Biochemist: This site on a histidine-containing phosphotransfer protein from commelinids combines a greasy helical patch with charged and polar neighbors. How does a binder cover the first while satisfying the second?

The target is: SSTRKRHPNRPPRPAGAGGRLSPVRRLPAGHLDEQFRQVEDLQDEASPNFVEEVVVVFFKDSGRLISNLEQALEKYPRDFNRWDAYMQQLKGSCSSIGASRMKNECMSFRDNCGQRSVEGCMGSLQKLKREHAILRQKLESYFQLLRQVGPAGAATRPAM

The starting minibinder, of 82 residues, is: SDEEDEEILEVALEFVPDPEAFKNLSPKQKKRLARFLKFLADQIKATGSEEAFERFAELVKNNHRGVFKSDEAIEEFVRKLL

This is the structural model for those sequences.
Amino acid sequence: SSTRKRHPNRPPRPAGAGGRLSPVRRLPAGHLDEQFRQVEDLQDEASPNFVEEVVVVFFKDSGRLISNLEQALEKYPRDFNRWDAYMQQLKGSCSSIGASRMKNECMSFRDNCGQRSVEGCMGSLQKLKREHAILRQKLESYFQLLRQVGPAGAATRPAM
Amino acid sequence: SDEEDEEILEVALEFVPDPEAFKNLSPKQKKRLARFLKFLADQIKATGSEEAFERFAELVKNNHRGVFKSDEAIEEFVRKLL
């Protein structure tokens, strides 16, 4: 392929997007993978909150899917196909933002559905909920850090 | 790919207020918009959930509202990506 040089005057990305503060660089391996860098690459001056907005959508949807699964576990005992359908959706959502630890627990749950192991499903769900909470806390901390390093970070107003 | 970029921009064309102005966007503006819209389509397909529709429509409203002729057009566009 041709060796095209990077454009020397490319506008800077907003703070944290793809840089040294990125959670892909700051978190232990597997909490976020290179797919998350693709999300970060879409943030710019025209879309300055894009990464945070994508993450908010992810946690609303993943929280809803986990809650719906928990209700289904109680209401439809041993309905592995129904349980698996929720995990298929959640696994896809995890892949789309690079949440590999959560994705792996979704895959484990789905494997236990295929083996028809209720105990295995419950174990995988507990691990998934733990990974979900860890990732949420770390990303919330990351976005608060970004606000603090900006010019107005110490005195953030609601209309900002 | 350039082909996928052109395809998704073609779908969006039905929902913009001024199709001629949209077609005359710079190549850089088109590329960036196409990448955003393609990412959105992939997110919708990955979640596969009608319940996520409103959240993805809100993502478009918050980042590219001015591209589309109305909030209703955004909702119809996002639904077309399902």
């Amino acid at each position: 392929s041709s060796t095209r040089k990077r454009h020397p005057n490319r506008p800077p990305r907003p703070a944290g997007a793809g840089g040294r503060l990125s959670p892909v660089r700051r978190l232990p391996a597997g909490h976020l993978d290179e797919q998350f860098r693709q999300v970060e690459d879409l943030q710019d001056e025209a879309s300055p909150n894009f990464v945070e907005e994508v993450v908010v959508v992810f946690f609303k949807d993943s929280g809803r899917l986990i809650s719906n699964l928990e209700q289904a576990l109680e209401k439809y005992p041993r309905d592995f196909n129904r349980w698996d359908a929720y995990m298929q959706q959640l696994k896809g959502s995890c892949s789309s933002i690079g949440a590999s630890r959560m994705k792996n627990e979704c895959m484990s749950f789905r494997d236990n559905c295929g083996q028809r192991s209720v105990e295995g499903c419950m174990g995988s769900l507990q691990k998934l909920k733990r990974e979900h909470a860890i990732l949420r806390q770390k990303l919330e901390s990351y976005f608060q850090l970004l606000r603090q390093v900006g010019p107005a970070g110490a005195a953030t107003r609601p209309a900002m | 790919s350039d082909e996928e970029d052109e395809e998704i921009l073609e779908v969006a064309l039905e929902f913009v207020p001024d199709p001629e102005a949209f077609k005359n966007l710079s190549p850089k503006q088109k590329k960036r918009l196409a990448r955003f819209l393609k990412f959105l389509a992939d997110q919708i397909k990955a979640t596969g959930s009608e319940e996520a529709f409103e959240r993805f429509a809100e993502l478009v409203k918050n980042n590219h509202r001015g591209v589309f002729k109305s909030d209703e057009a955004i909702e119809e566009f996002v639904r077309k990506l399902l």

Structural biologist: It uses its third and fourth helices, which lie against the target's Leu42, Phe50, Val54 and Val57 and reach the surrounding charges. All the complexes here are computed models, and the binding outcomes are predictions drawn from them.

Biochemist: With the starting design as the current lead, what does the binder change N63F do?

Structural biologist: Asn63 rests against target Ser47 and hydrogen-bonds to target Glu53. With phenylalanine, predicted affinity decreases. No reliable pose emerges, but the ring cannot donate that hydrogen bond, which may be the cost.

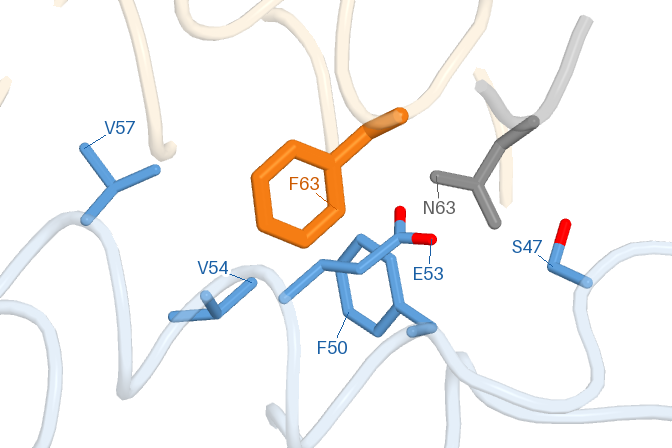
N63F, with the old side chain gray, the new one orange, and target residues including Ser47, Phe50 and Glu53 blue. The close-ups each come from a single predicted structure, whose polar contacts are dashed; the discussion ignores those that don't recur across predictions.

Biochemist: What about R32L+E51A?

Structural biologist: Arg32 forms a salt bridge with target Asp44 and hydrogen-bonds to the backbone of target Leu42, while Glu51 pairs with target Arg64. This candidate scores below the current lead. Its placement is uncertain; removing the charges probably hurts, though either change could be responsible.

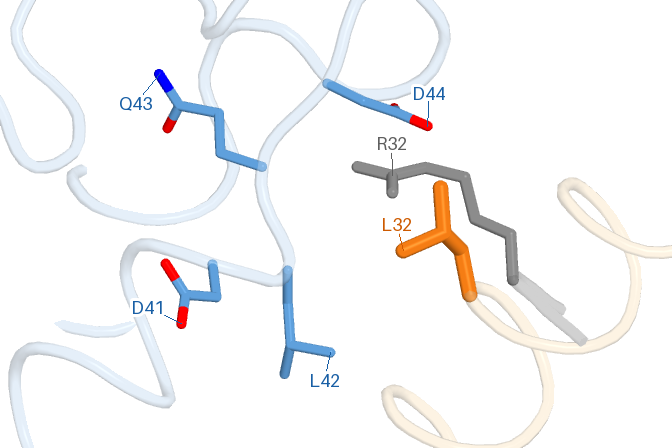
R32L beside target Asp41, Leu42, Gln43 and Asp44.

Biochemist: And R32L+R55Y?

Structural biologist: Besides Arg32's link to target Asp44, this involves Arg55, which lies along target Val57 and Lys60 and forms a salt bridge with Asp61. Predicted affinity decreases. There is no trustworthy pose, but neither replacement offers the target's acids a positive charge, a plausible reason.

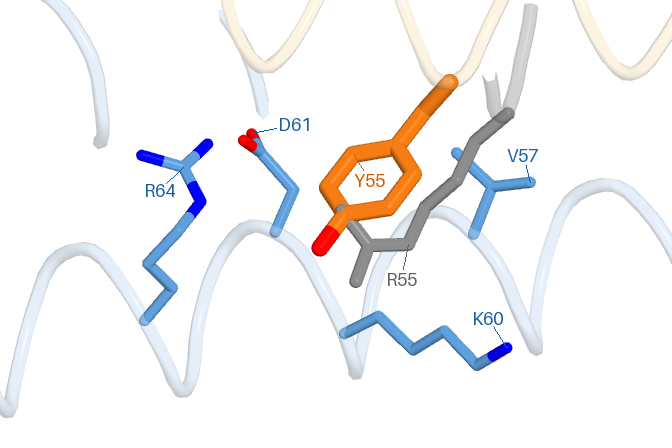
R55Y with target Val57, Lys60, Asp61 and Arg64.

Biochemist: How does S49L+L59H fare?

Structural biologist: Ser49, in a binder loop, only grazes target Arg64, whereas Leu59 on the fourth helix sits against target Phe50, Glu53 and Val54. The pair scores far below the current lead, and its binding geometry is unresolved. I suspect polar histidine suits that largely greasy spot poorly, but the loop change may contribute.

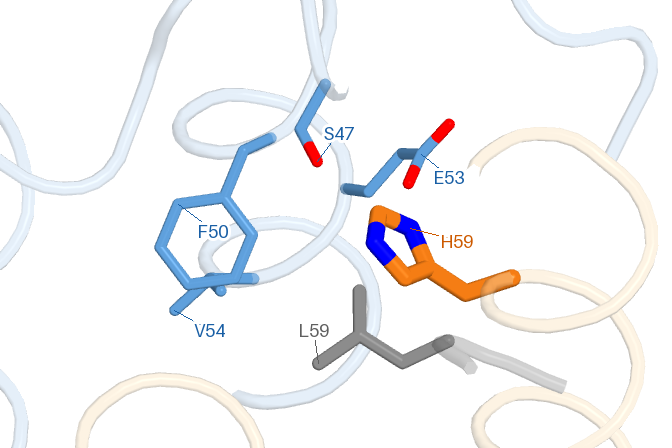
L59H near target Ser47, Phe50, Glu53 and Val54.

Biochemist: What happens with T47Y?

Structural biologist: Thr47, on the third helix, makes only glancing contact with target Asp61 and Gln89. Predicted affinity is essentially unchanged, so the current lead stays. Tyrosine reaches target Asp61 and Ser93, and binder Arg55 also settles against Asp61. Apparently extra contact alone need not help.

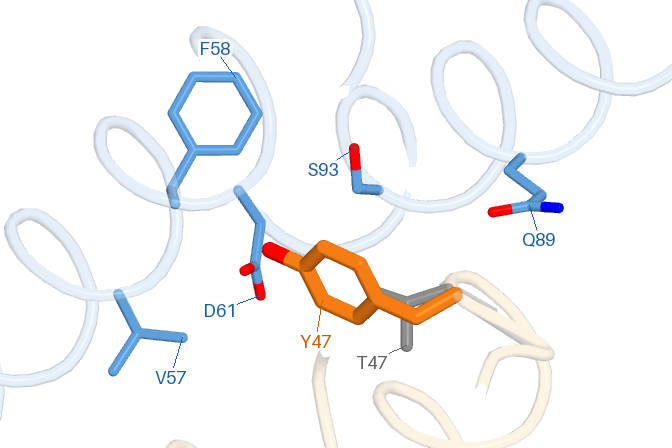
T47Y among target residues including Asp61, Gln89 and Ser93.

Biochemist: And F39W+N63L?

Structural biologist: Phe39, on the third helix, nestles among target Val39, Leu42, Phe50 and Val54, and Asn63 bonds to target Glu53. Here predicted affinity decreases, with no dependable pose to inspect. Tryptophan may be too bulky, or leucine's inability to replace the hydrogen bond may be enough.

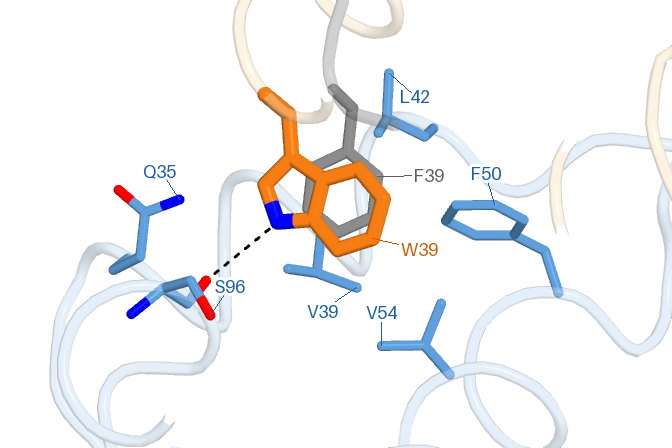
F39W with target residues including Val39, Leu42, Phe50 and Val54.

Biochemist: What does F56R+L59I do?

Structural biologist: Both sit on the fourth helix, Phe56 against target Val57 and Leu59 against target Phe50, Glu53 and Val54. Predicted affinity increases greatly, and this candidate becomes the current lead. Arg56 still touches Val57 and adds a salt bridge to target Asp61. Ile59 keeps leucine's partners and also reaches Val57, while binder Leu40 now meets Phe50. Arginine plausibly suits the boundary between greasy and acidic surface, and isoleucine's branching may fit the patch better, but their contributions cannot be separated.

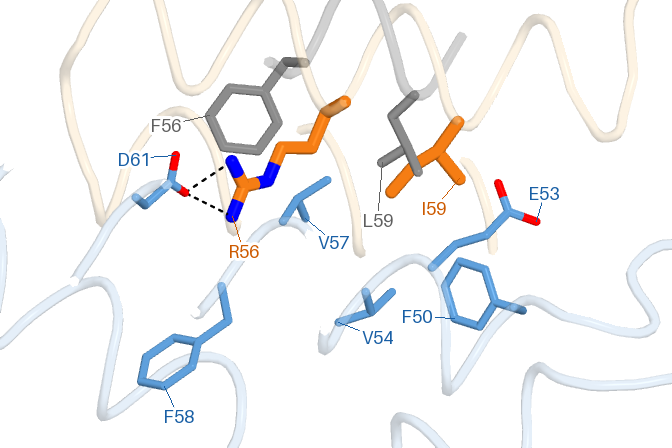
F56R+L59I with target residues including Phe50, Val54, Val57 and Asp61.

Biochemist: With those carried forward, what about T47H+R55F?

Structural biologist: In the current lead, Thr47 touches target Ser93, and Arg55 still pairs with target Asp61. The candidate scores far below it. His47 hydrogen-bonds to Asp61 and Ser93, and Phe55 stays against target Val57 and Lys60, but its position loses the salt bridge, and binder Leu40 leaves target Phe50. The missing charge is a likely cause, although histidine could share the blame.

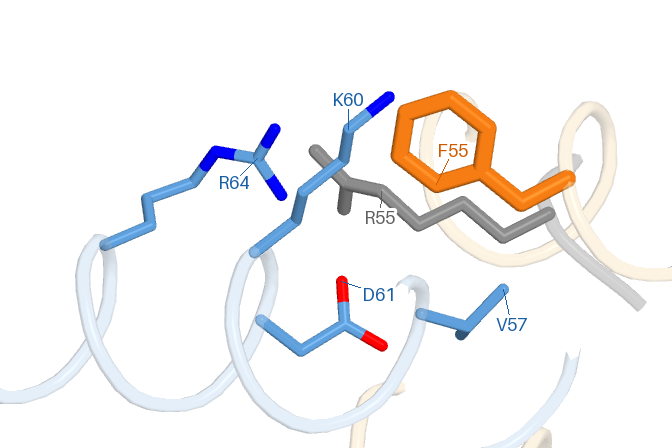
R55F beside target Val57, Lys60, Asp61 and Arg64.

Biochemist: And R55F+N63I?

Structural biologist: Arg55 and Asn63 engage the target's Asp61 and Glu53, respectively. Predicted affinity decreases sharply. The modeled placement is unreliable, so I can only infer that hydrocarbon side chains are poor partners for those carboxylates.

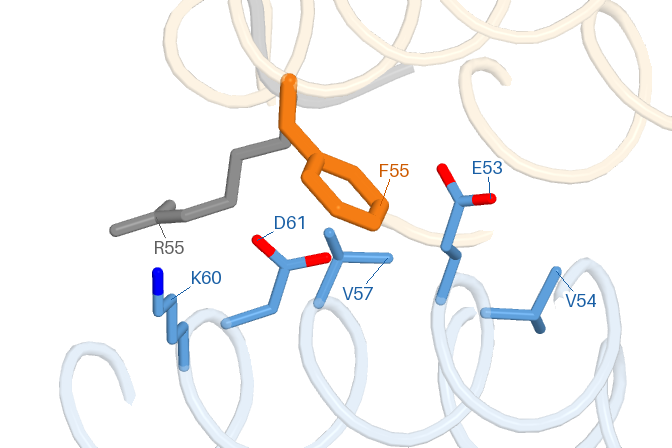
R55F, with the variant laid onto the earlier design's pose, near target Val57, Lys60 and Asp61.

Biochemist: How about A46Y?

Structural biologist: Binder Ala46, on the third helix, sits against target Gly92. Tyrosine there scores far below the current lead. It still touches Gly92, but contacts shift elsewhere. Binder Phe39, Asn62 and Asn63 gain packing against target Ser96, Glu53 and Phe50, respectively, while binder Leu40, Gln43 and Arg56 lose theirs against Phe50, Ser96 and Val57. Glycine lets a neighboring helix approach closely, so a large ring probably forces the binder to readjust.

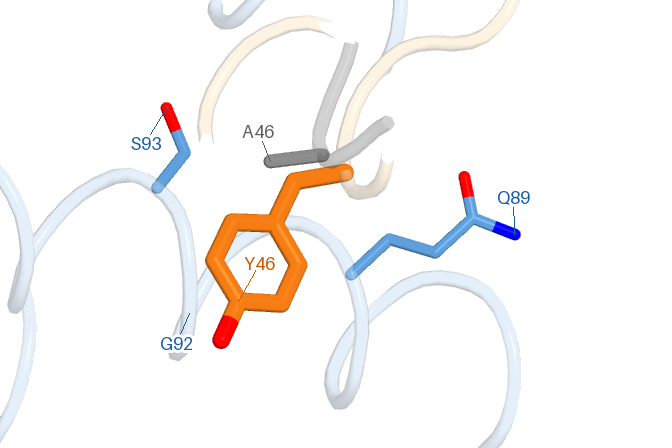
A46Y, with the old binder laid onto the new pose, beside target Gln89, Gly92 and Ser93.

Biochemist: What comes of Q43W+N63K?

Structural biologist: Binder Gln43 hydrogen-bonds to target Ser96, and Asn63 to target Glu53. There is a large decrease in predicted affinity. Trp43 lies against target Val54, Val57 and Ser96, while Lys63 reaches target Asp44 and the Leu42 backbone and touches Ser47 and Phe50. However, the original hydrogen bonds disappear, and binder Leu40 and Arg56 lose packing. Binder Arg55 also gives up its salt bridge to target Asp61 and sits near the like-charged Lys60. Those disruptions seem to outweigh the new contacts.

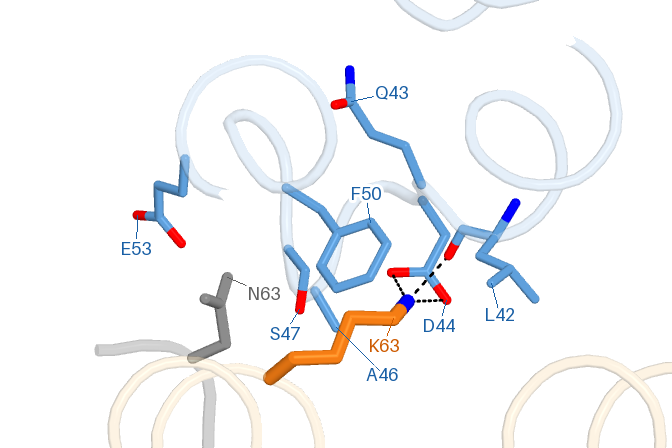
N63K with target residues including Leu42, Asp44, Ser47, Phe50 and Glu53.

Biochemist: And R55T+H64E?

Structural biologist: Arg55 spans target Val57, Lys60 and Asp61, whereas His64 just brushes target Ala46. This pair scores far below the current lead. Thr55 retains Val57 and Lys60 without the salt bridge, Glu64 finds no lasting partner, and binder Leu40 loses target Phe50. As with phenylalanine, packing at position 55 seems no substitute for charge, though adding an acid near an acidic surface may also hurt.

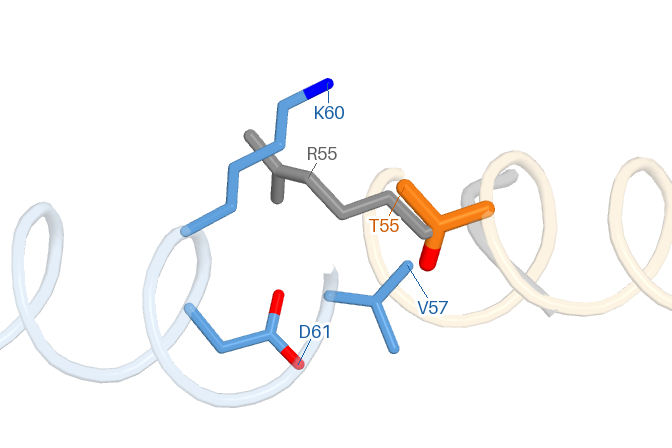
R55T beside target Val57, Lys60 and Asp61.

Biochemist: What about L40H+N63D?

Structural biologist: Leu40 touches target Phe50, and Asn63 meets target Ser47 and Glu53. Predicted affinity decreases steeply, and no pose is convincing. Aspartate would replace a hydrogen-bond donor with a negative charge beside Glu53, and histidine would put polarity against Phe50. Either could matter.

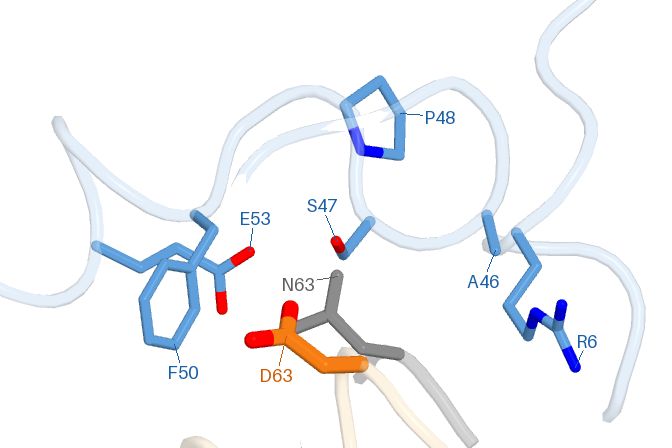
N63D, with the variant laid onto the earlier design's pose, near target Ser47, Phe50 and Glu53.

Biochemist: How does T47L fare?

Structural biologist: Thr47 rests on target Ser93. With leucine, predicted affinity increases, making this the current lead. Leu47 lies against target Asp61, its backbone hydrogen-bonds to target Gln89, and binder Phe39 gains contact with target Ser96. Binder Arg32 loses its bond to the target's Leu42 backbone, and Leu40 its contact with target Phe50, so neither interaction appears essential. Tyrosine also reaches Asp61 in the starting design without benefit, so leucine's particular shape may help seat the helix.

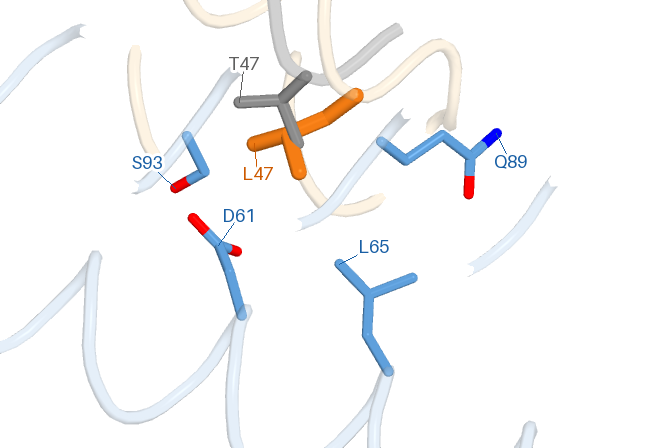
T47L with target Asp61, Leu65, Gln89 and Ser93.

Biochemist: On that background, what does I59V do?

Structural biologist: Ile59 contacts target Phe50, Glu53, Val54 and Val57. Valine scores below the current lead. One carbon smaller, it keeps only Phe50, which suggests that branching is insufficient without the reach to span the patch.

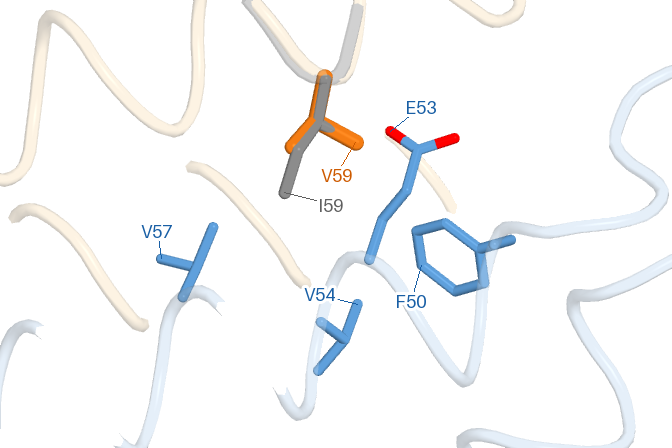
I59V beside target Phe50, Glu53, Val54 and Val57.

Biochemist: Which candidate ranks highest overall?

Structural biologist: The one carrying T47L+F56R+L59I, which scores far above the start and has a confidently predicted interface.

Its sequence is: SDEEDEEILEVALEFVPDPEAFKNLSPKQKKRLARFLKFLADQIKALGSEEAFERRAEIVKNNHRGVFKSDEAIEEFVRKLL

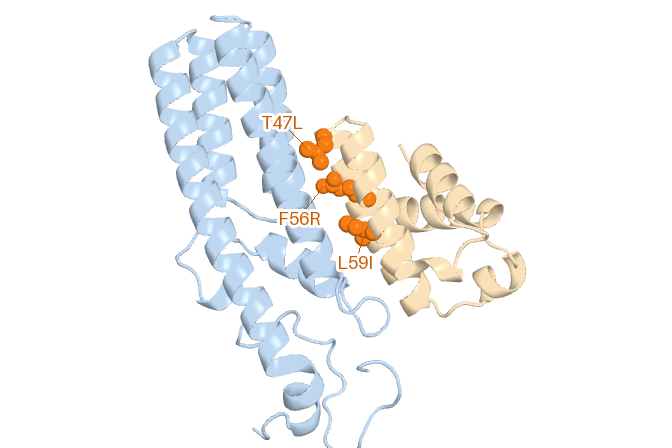
The whole final complex, with the target pale blue, the binder pale orange, and the side chains changed by T47L+F56R+L59I as orange spheres.

Biochemist: So what does this target want from a binder?

Structural biologist: The predictions favor a hydrophobic center, with binder Phe36, Phe39 and Ile59 gathered around target Phe50, and position 59 long enough to reach target Val54 and Val57. Along the third helix, they favor a small residue at 46, opposite target Gly92, and leucine at 47.

Around that center they favor complementary polar groups: binder Arg55 and Arg56 for target Asp61, Arg32 for target Asp44, Glu51 for target Arg64, and the amides of Gln43 and Asn63 for target Ser96 and Glu53. The evidence is most direct at positions 46, 47, 59 and 63, where single changes isolate the effect; the rest comes from paired changes or modeled contacts. For higher predicted affinity, avoid bulk at 46, a shorter or polar side chain at 59, and trading the surrounding salt bridges and hydrogen bonds for greasy contact.